# Shaping a minibinder against a DUF1934 protein

An aspartate sits on a β-strand of our target, a DUF1934 domain-containing protein from Clostridioides mangenotii. Its negative charge shares the site with a cluster of leucine and isoleucine side chains. What should an 81-residue minibinder offer such a surface?

Target sequence: MNVNIDISTRQAIGDNEVDFLEVKTLGRIYYKKDGVYIVYKEVEDEMEVTNTIKILDGSISIKKFGNVESLMTFKEDCLTTTKYKTPQGVILMNIKTNFMSIDFKDDDSVEVNLNYDIEIQDLLSGKNDINIKITKAE

Starting binder: MKKRRLLVPDPEDPRRILAIVVIERPPDGSRPRVTYFFRSGNGIFFVPPRSPSRVASLAALDDDELAEAALERRRRFFRRR

Modelled complex:
Amino acid sequence: MNVNIDISTRQAIGDNEVDFLEVKTLGRIYYKKDGVYIVYKEVEDEMEVTNTIKILDGSISIKKFGNVESLMTFKEDCLTTTKYKTPQGVILMNIKTNFMSIDFKDDDSVEVNLNYDIEIQDLLSGKNDINIKITKAE
Amino acid sequence: MKKRRLLVPDPEDPRRILAIVVIERPPDGSRPRVTYFFRSGNGIFFVPPRSPSRVASLAALDDDELAEAALERRRRFFRRR
Repeated sequence: MNVNIDISTRQAIGDNEVDFLEVKTLGRIYYKKDGVYIVYKEVEDEMEVTNTIKILDGSISIKKFGNVESLMTFKEDCLTTTKYKTPQGVILMNIKTNFMSIDFKDDDSVEVNLNYDIEIQDLLSGKNDINIKITKAE
Repeated sequence: MKKRRLLVPDPEDPRRILAIVVIERPPDGSRPRVTYFFRSGNGIFFVPPRSPSRVASLAALDDDELAEAALERRRRFFRRR
């Protein structure tokens, strides 16, 4: 099923910087037995990346695949850890999900809100607020 | 450990950060480390798979020079696709 995907992010990186990003794109939604999958592609600076948002009972994951690969997993009030393998060793990414809401609305739209802290070892920390709106495309 | 962090805005949209550079200077005077984080789409940053070269010269750059170097490295990384 084709959908419009509107993603708004607010990020505080380090101590004081605030970053806003809004992405509007087309994608597909799949209702499977184990959960809901939203898939969309993005092309930026000649990079093509497929994003999969997976909504399960009690968790959300966002996976990027293609020219870059990443996985972020969100579970409310949980710390989740992802490992990045680099030529210099393994870098740990810790995500603490402070708030997560998933709203499946009567008009078949889906709205997700995530508030989380991210820490990449002792190199980078940030606070993030993400709103995702999925609506039927015509 | 002394850390210098530079947020590198998108030249085409200054409200948007495309790269983050972290320079770490060990207290023992050993070689600095430079780590890049690049934005992918919806604001998720990743560490590129390759260590930066010429770390000493990068650590000596001012903010404008370092920002330009980071953006050039980001463009080269993605152009190989």

All structures and binding effects here are computed, and none comes from experiment. Each mutant is built on the best design so far, the template, and compared with it.

## The binder's third strand and its neighbours

What does N42S do? It is predicted to be deleterious. The binder's Asn42, in the loop after the third strand, hydrogen-bonds to target Lys64. Serine may be too short to keep that bond here, but the mutant has no reliable pose to inspect.

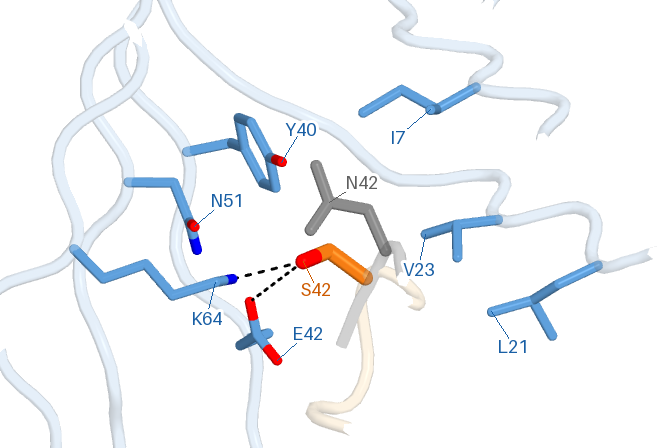
N42S near target Glu42 and Lys64, with the old side chain gray, the new one orange and target residues blue. Throughout, dashed lines are the polar contacts of just the one model drawn; the description keeps to bonds found in a majority of the models.

What about F37G, R39L and F46V together? The prediction is deleterious, with uncertain placement. In the template, Phe37 rests against target Ile120, Leu123 and Leu124, Arg39 bonds to target Gln11 and Asp19, and Phe46 meets target Val68. Two rings and a charge disappear at once, so we cannot apportion blame.

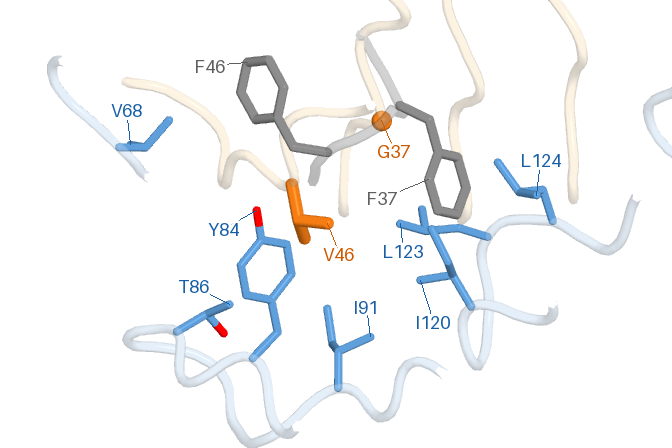
F46V and F37G, with target Val68, Ile120, Leu123 and Leu124.

How do L7V and N42L fare? They are predicted to be neutral, and the template stays. On the binder's first strand, Val7 keeps target Glu17 but loses Ile13. Leu42 trades the bond to target Lys64 for packing against target Ile7, and binder Arg39 releases target Gln11. New hydrophobic contact may offset the losses.

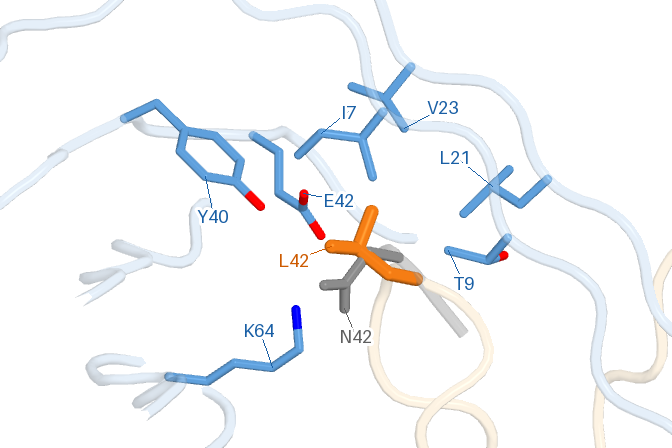
N42L among target Ile7, Glu42 and Lys64.

## The acidic patch and the hydrophobic cluster

What follows from R16K, R50M and R74W? A deleterious effect is predicted, and no dependable pose emerges. The binder's Arg16, on the second strand, pairs with target Glu44; its helical Arg74 pairs with target Glu44 and Asp45; its loop residue Arg50 only grazes target Pro87. Removing positive charge beside these acids is a plausible cost.

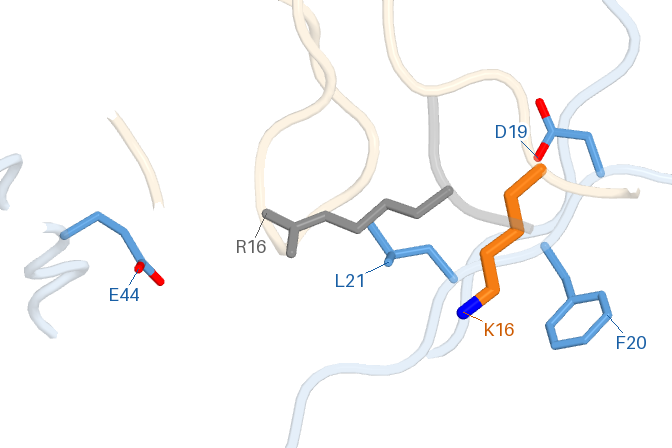
R16K beside target Asp19, Leu21 and Glu44.

What does a larger ring, F37W, bring? It is predicted to be deleterious. Binder Phe37 already reaches target Ile120, Leu123 and Leu124. Tryptophan is also aromatic, so shape may be the difficulty, although the mutant's placement is too uncertain to show a clash.

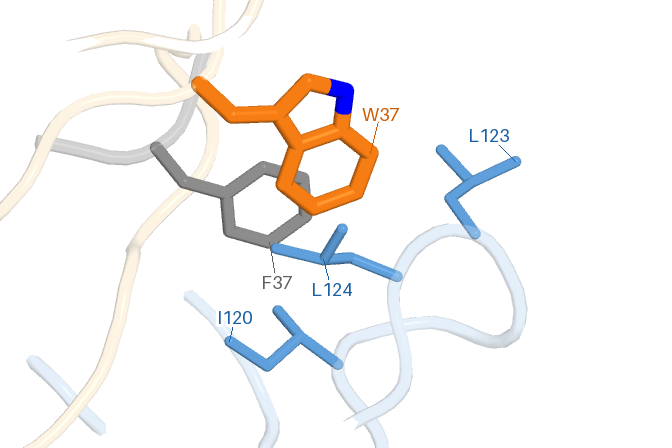
F37W against target Ile120, Leu123 and Leu124.

And F37R with P49I and F78L? This mutant is predicted to be deleterious and lacks a trustworthy pose. Arginine would bring charge into that same hydrophobic cluster. The binder also loses its helical Phe78 ring, which lies against target Met47 and Val68, and loop Pro49, which merely brushes target Pro87.

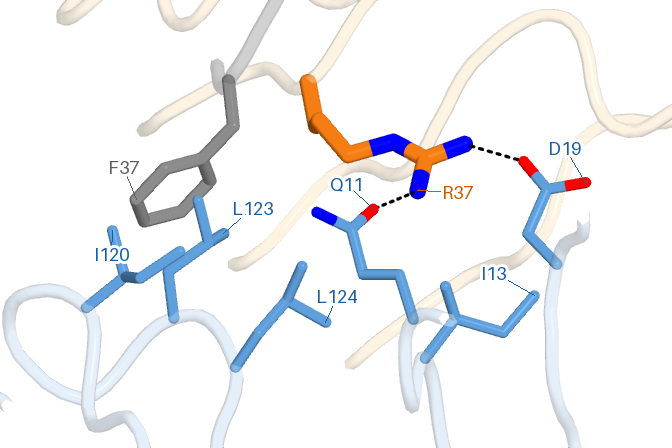
F37R, with target Asp19, Ile120, Leu123 and Leu124.

## The loop and the nearby strands

What happens with N42D and I44V? The pair is predicted to be deleterious, leaving the pose unresolved. Aspartate might attract target Lys64, the partner of binder Asn42, but target Glu42 is near enough to repel it. Valine shortens the fourth-strand side chain that touches target Met72. Either could matter.

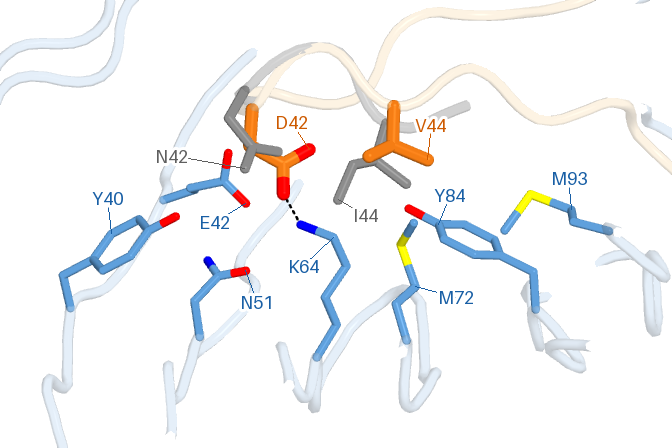
N42D and I44V near target Glu42, Lys64 and Met72.

How does the binder take K3L with R39S? Prediction marks them deleterious, without a settled pose. Leucine cannot reproduce the hydrogen bond from first-strand Lys3 to the backbone of target Asp122, and serine cannot replace Arg39's salt bridge to target Asp19.

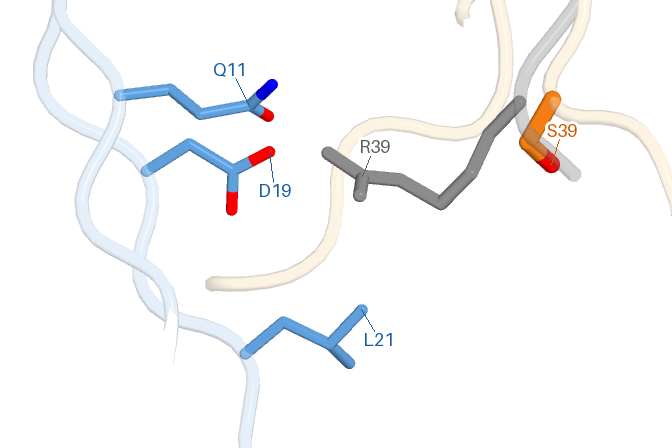
R39S laid onto the template's pose, beside target Gln11 and Asp19.

What of R15Y and G41L, both in loops? They are predicted to be deleterious. Binder Arg15 only skims target Asp19 and Phe20, whereas binder Gly41 bonds through its backbone to target Glu44. Leucine might restrict a turn that glycine permits, but no convincing pose is available to check.

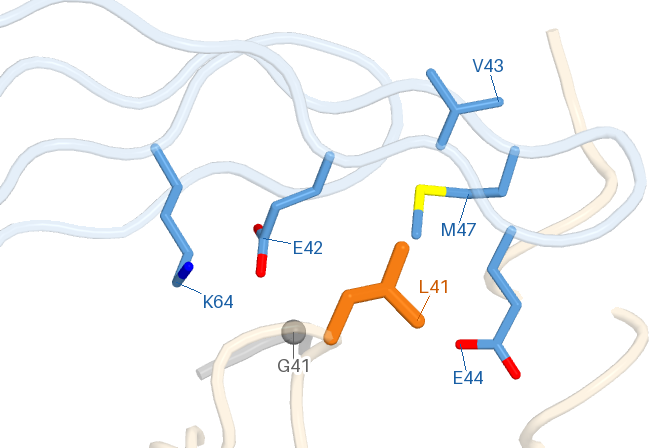
G41L near target Glu42, Glu44 and Met47.

What do I17L, S40A and N42S achieve together? They are predicted to be beneficial and enter the template. Second-strand Leu17 keeps the backbone bond to target Asp19 and adds contact with Val18. Third-strand Ala40 packs against target Val68, where serine engaged Lys64. Ser42 now hydrogen-bonds to target Glu42.

Elsewhere, binder Arg15 gains a backbone pairing with target Phe20, while binder Arg39 and Gly41 lose their bonds to target Gln11 and Glu44. N42S alone was deleterious, so its effect seems to depend on its companions.

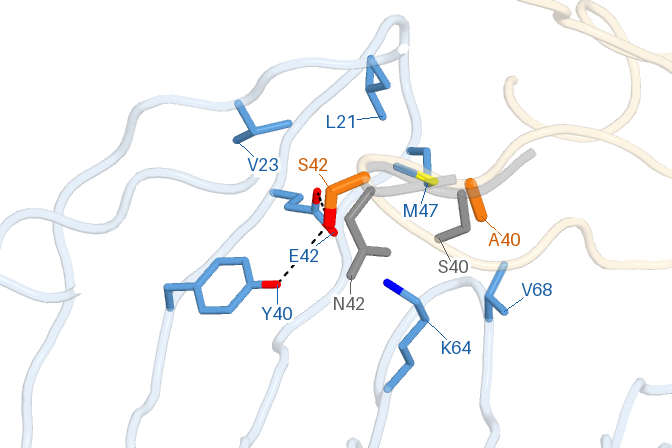
N42S and S40A, with target Glu42, Lys64 and Val68.

What about F37N with F46V? The predicted effect is strongly deleterious, with no credible pose. Polar asparagine is a poor chemical match for target Ile120, Leu123 and Leu124, and valine offers less surface to target Val68 and Tyr84 than binder Phe46 does.

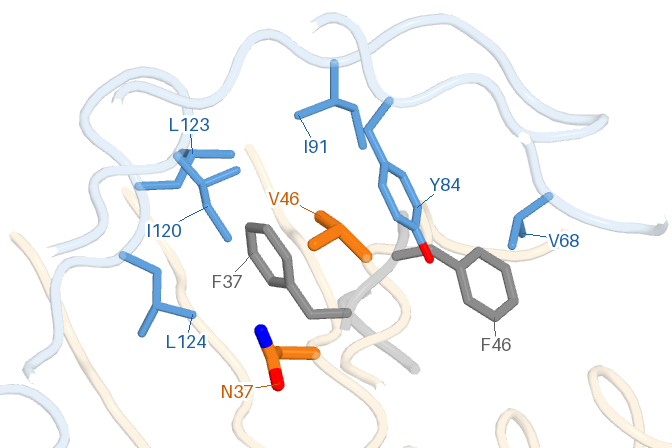
F46V and F37N, with target Val68, Tyr84, Ile120 and Leu123.

## Around the target's Asp19 and Glu42

How much does R39K change? It is predicted to be strongly beneficial, and it is carried forward. Binder Lys39 retains the salt bridge to target Asp19, packs against that residue and recovers the hydrogen bond to target Gln11. The slimmer cation apparently fits better.

The pose also shifts. Binder Arg16 switches from target Glu44 to Asp19, and binder Arg5 and Val22 reach target Leu124, while contacts from binder Ile44 to target Met72 and binder Phe46 to target Val68 lapse.

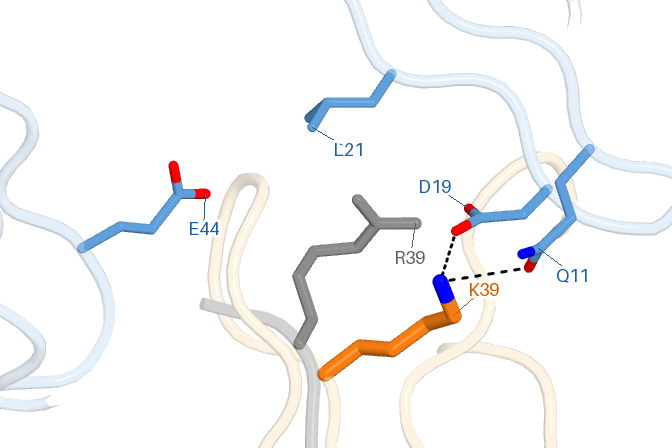
R39K among target Gln11, Asp19, Leu21 and Glu44.

Where does S42H lead? To a strongly deleterious prediction. The binder's Ser42 now bonds to target Glu42 and Lys64. Histidine keeps the backbone bond to Glu42 and touches target Ile7, but gives up the other bonds, and binder Arg5 and Val22 leave target Leu124. Since leucine was tolerated in an earlier mutant, bulk alone is an incomplete explanation.

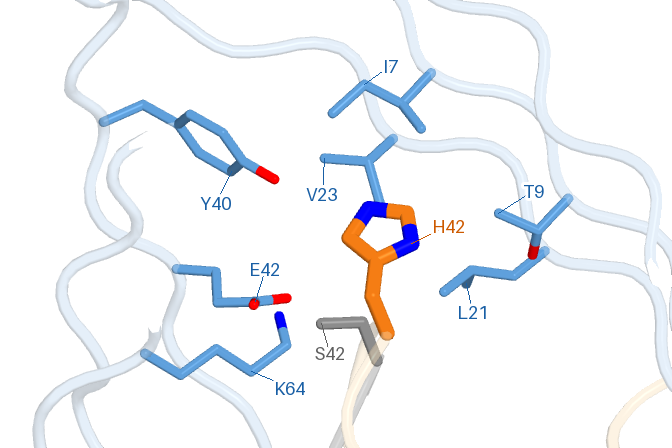
S42H among target Ile7, Glu42 and Lys64.

What do R16F, K39R and R74Q do? They are predicted to be strongly deleterious, and the pose becomes doubtful. Binder positions 16 and 74 lose the charges that pair with target Asp19 and Asp45, respectively, while K39R undoes a beneficial replacement. All may contribute.

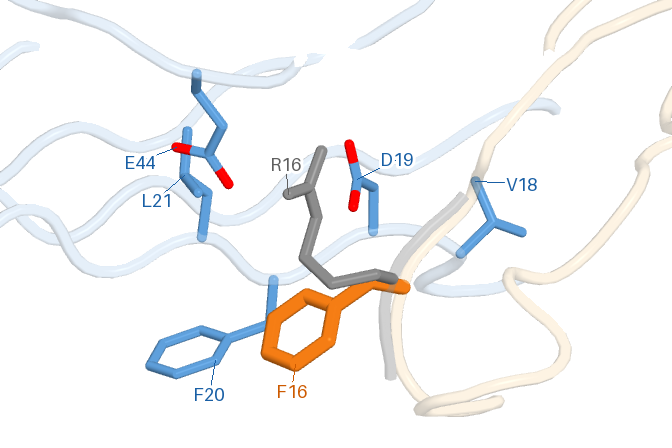
R16F laid onto the template's pose, beside target Asp19, Phe20 and Leu21.

And K39H with F78K? Here the prediction is strongly deleterious, with no firm placement. Histidine is shorter than lysine and mostly uncharged, so it probably serves target Asp19 and Gln11 poorly. Binder Phe78 only lightly contacts target Asp45 and Glu46 in this template, though its replacement cannot be excused.

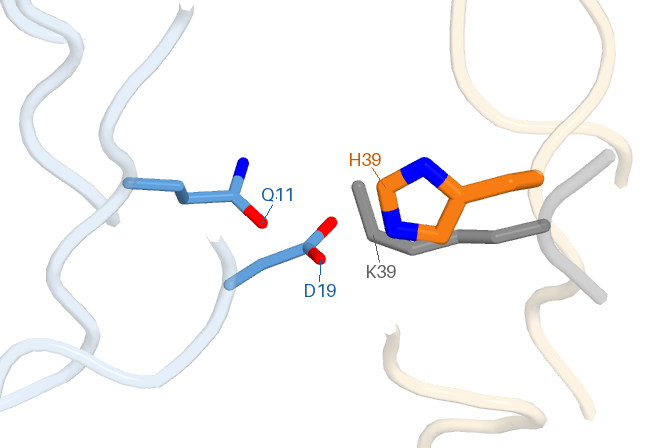
K39H laid onto the template's pose, near target Gln11 and Asp19.

What does R16Y do alone? It is predicted to be strongly deleterious. Binder Tyr16 lies against target Phe20, surrendering arginine's salt bridge to target Asp19 and contact with Leu21. Binder Arg15 also stops packing on Phe20. Aromatic contact seems a poor exchange for charge here.

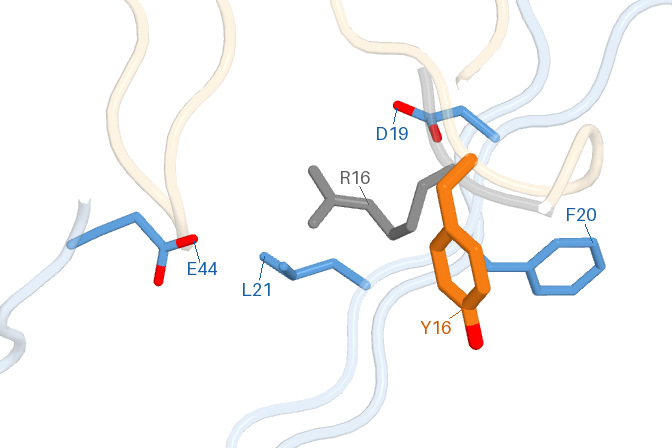
R16Y beside target Asp19, Phe20 and Leu21.

## The fourth strand and first helix

How do F46M and S57R fare? They are predicted to be beneficial and join the template. Binder Phe46 had come to rest on target Gly89 and Ile91; flexible Met46 keeps Ile91 and reaches Gln121, while binder Phe45 leaves target Pro87. Helical position 57 makes no persistent target contact before or after. Methionine offers the visible explanation, but neither replacement is tested alone.

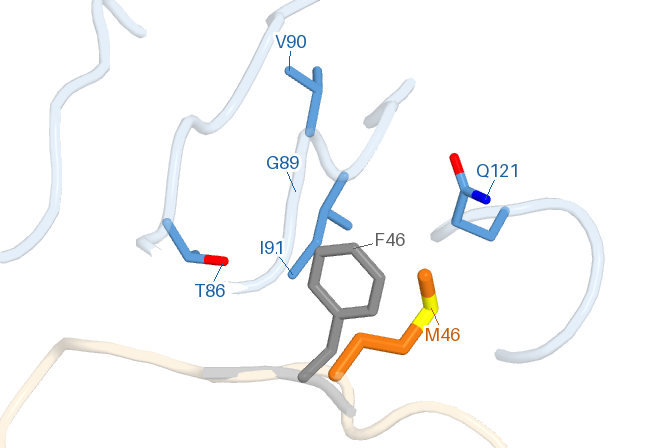
F46M among target Gly89, Ile91 and Gln121.

## What the target asks of a binder

The best design carries I17L, R39K, S40A, N42S, F46M and S57R. It is predicted to be far better than the start, with a confidently modelled interface.

Final binder: MKKRRLLVPDPEDPRRLLAIVVIERPPDGSRPRVTYFFKAGSGIFMVPPRSPSRVARLAALDDDELAEAALERRRRFFRRR

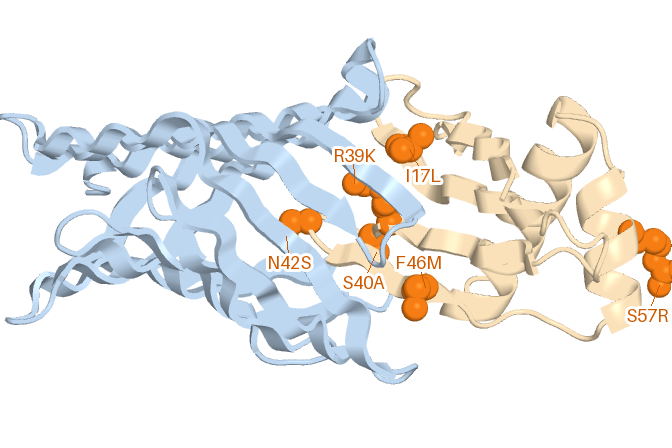
The final complex, with the target pale blue, the binder pale orange and side chains that differ from the start as orange spheres.

The predictions favor positive charge around target Asp19, specifically binder Lys39 and Arg16, with backbone bonds from binder positions 15 and 17 along the same target strand. They favor binder Phe37 against target Ile120, Leu123 and Leu124, and, in the final setting, a small hydroxyl at binder position 42 for target Glu42 and Lys64. With less direct evidence, they support binder Met46 beside target Ile91 and binder Arg74 opposite target Asp45.

They disfavor tyrosine at binder position 16, histidine at 42, tryptophan at 37 and a return to arginine at 39. Every mutant that removes Phe37 or the positive charge at 39 is predicted to be deleterious, although most of those carry other replacements too.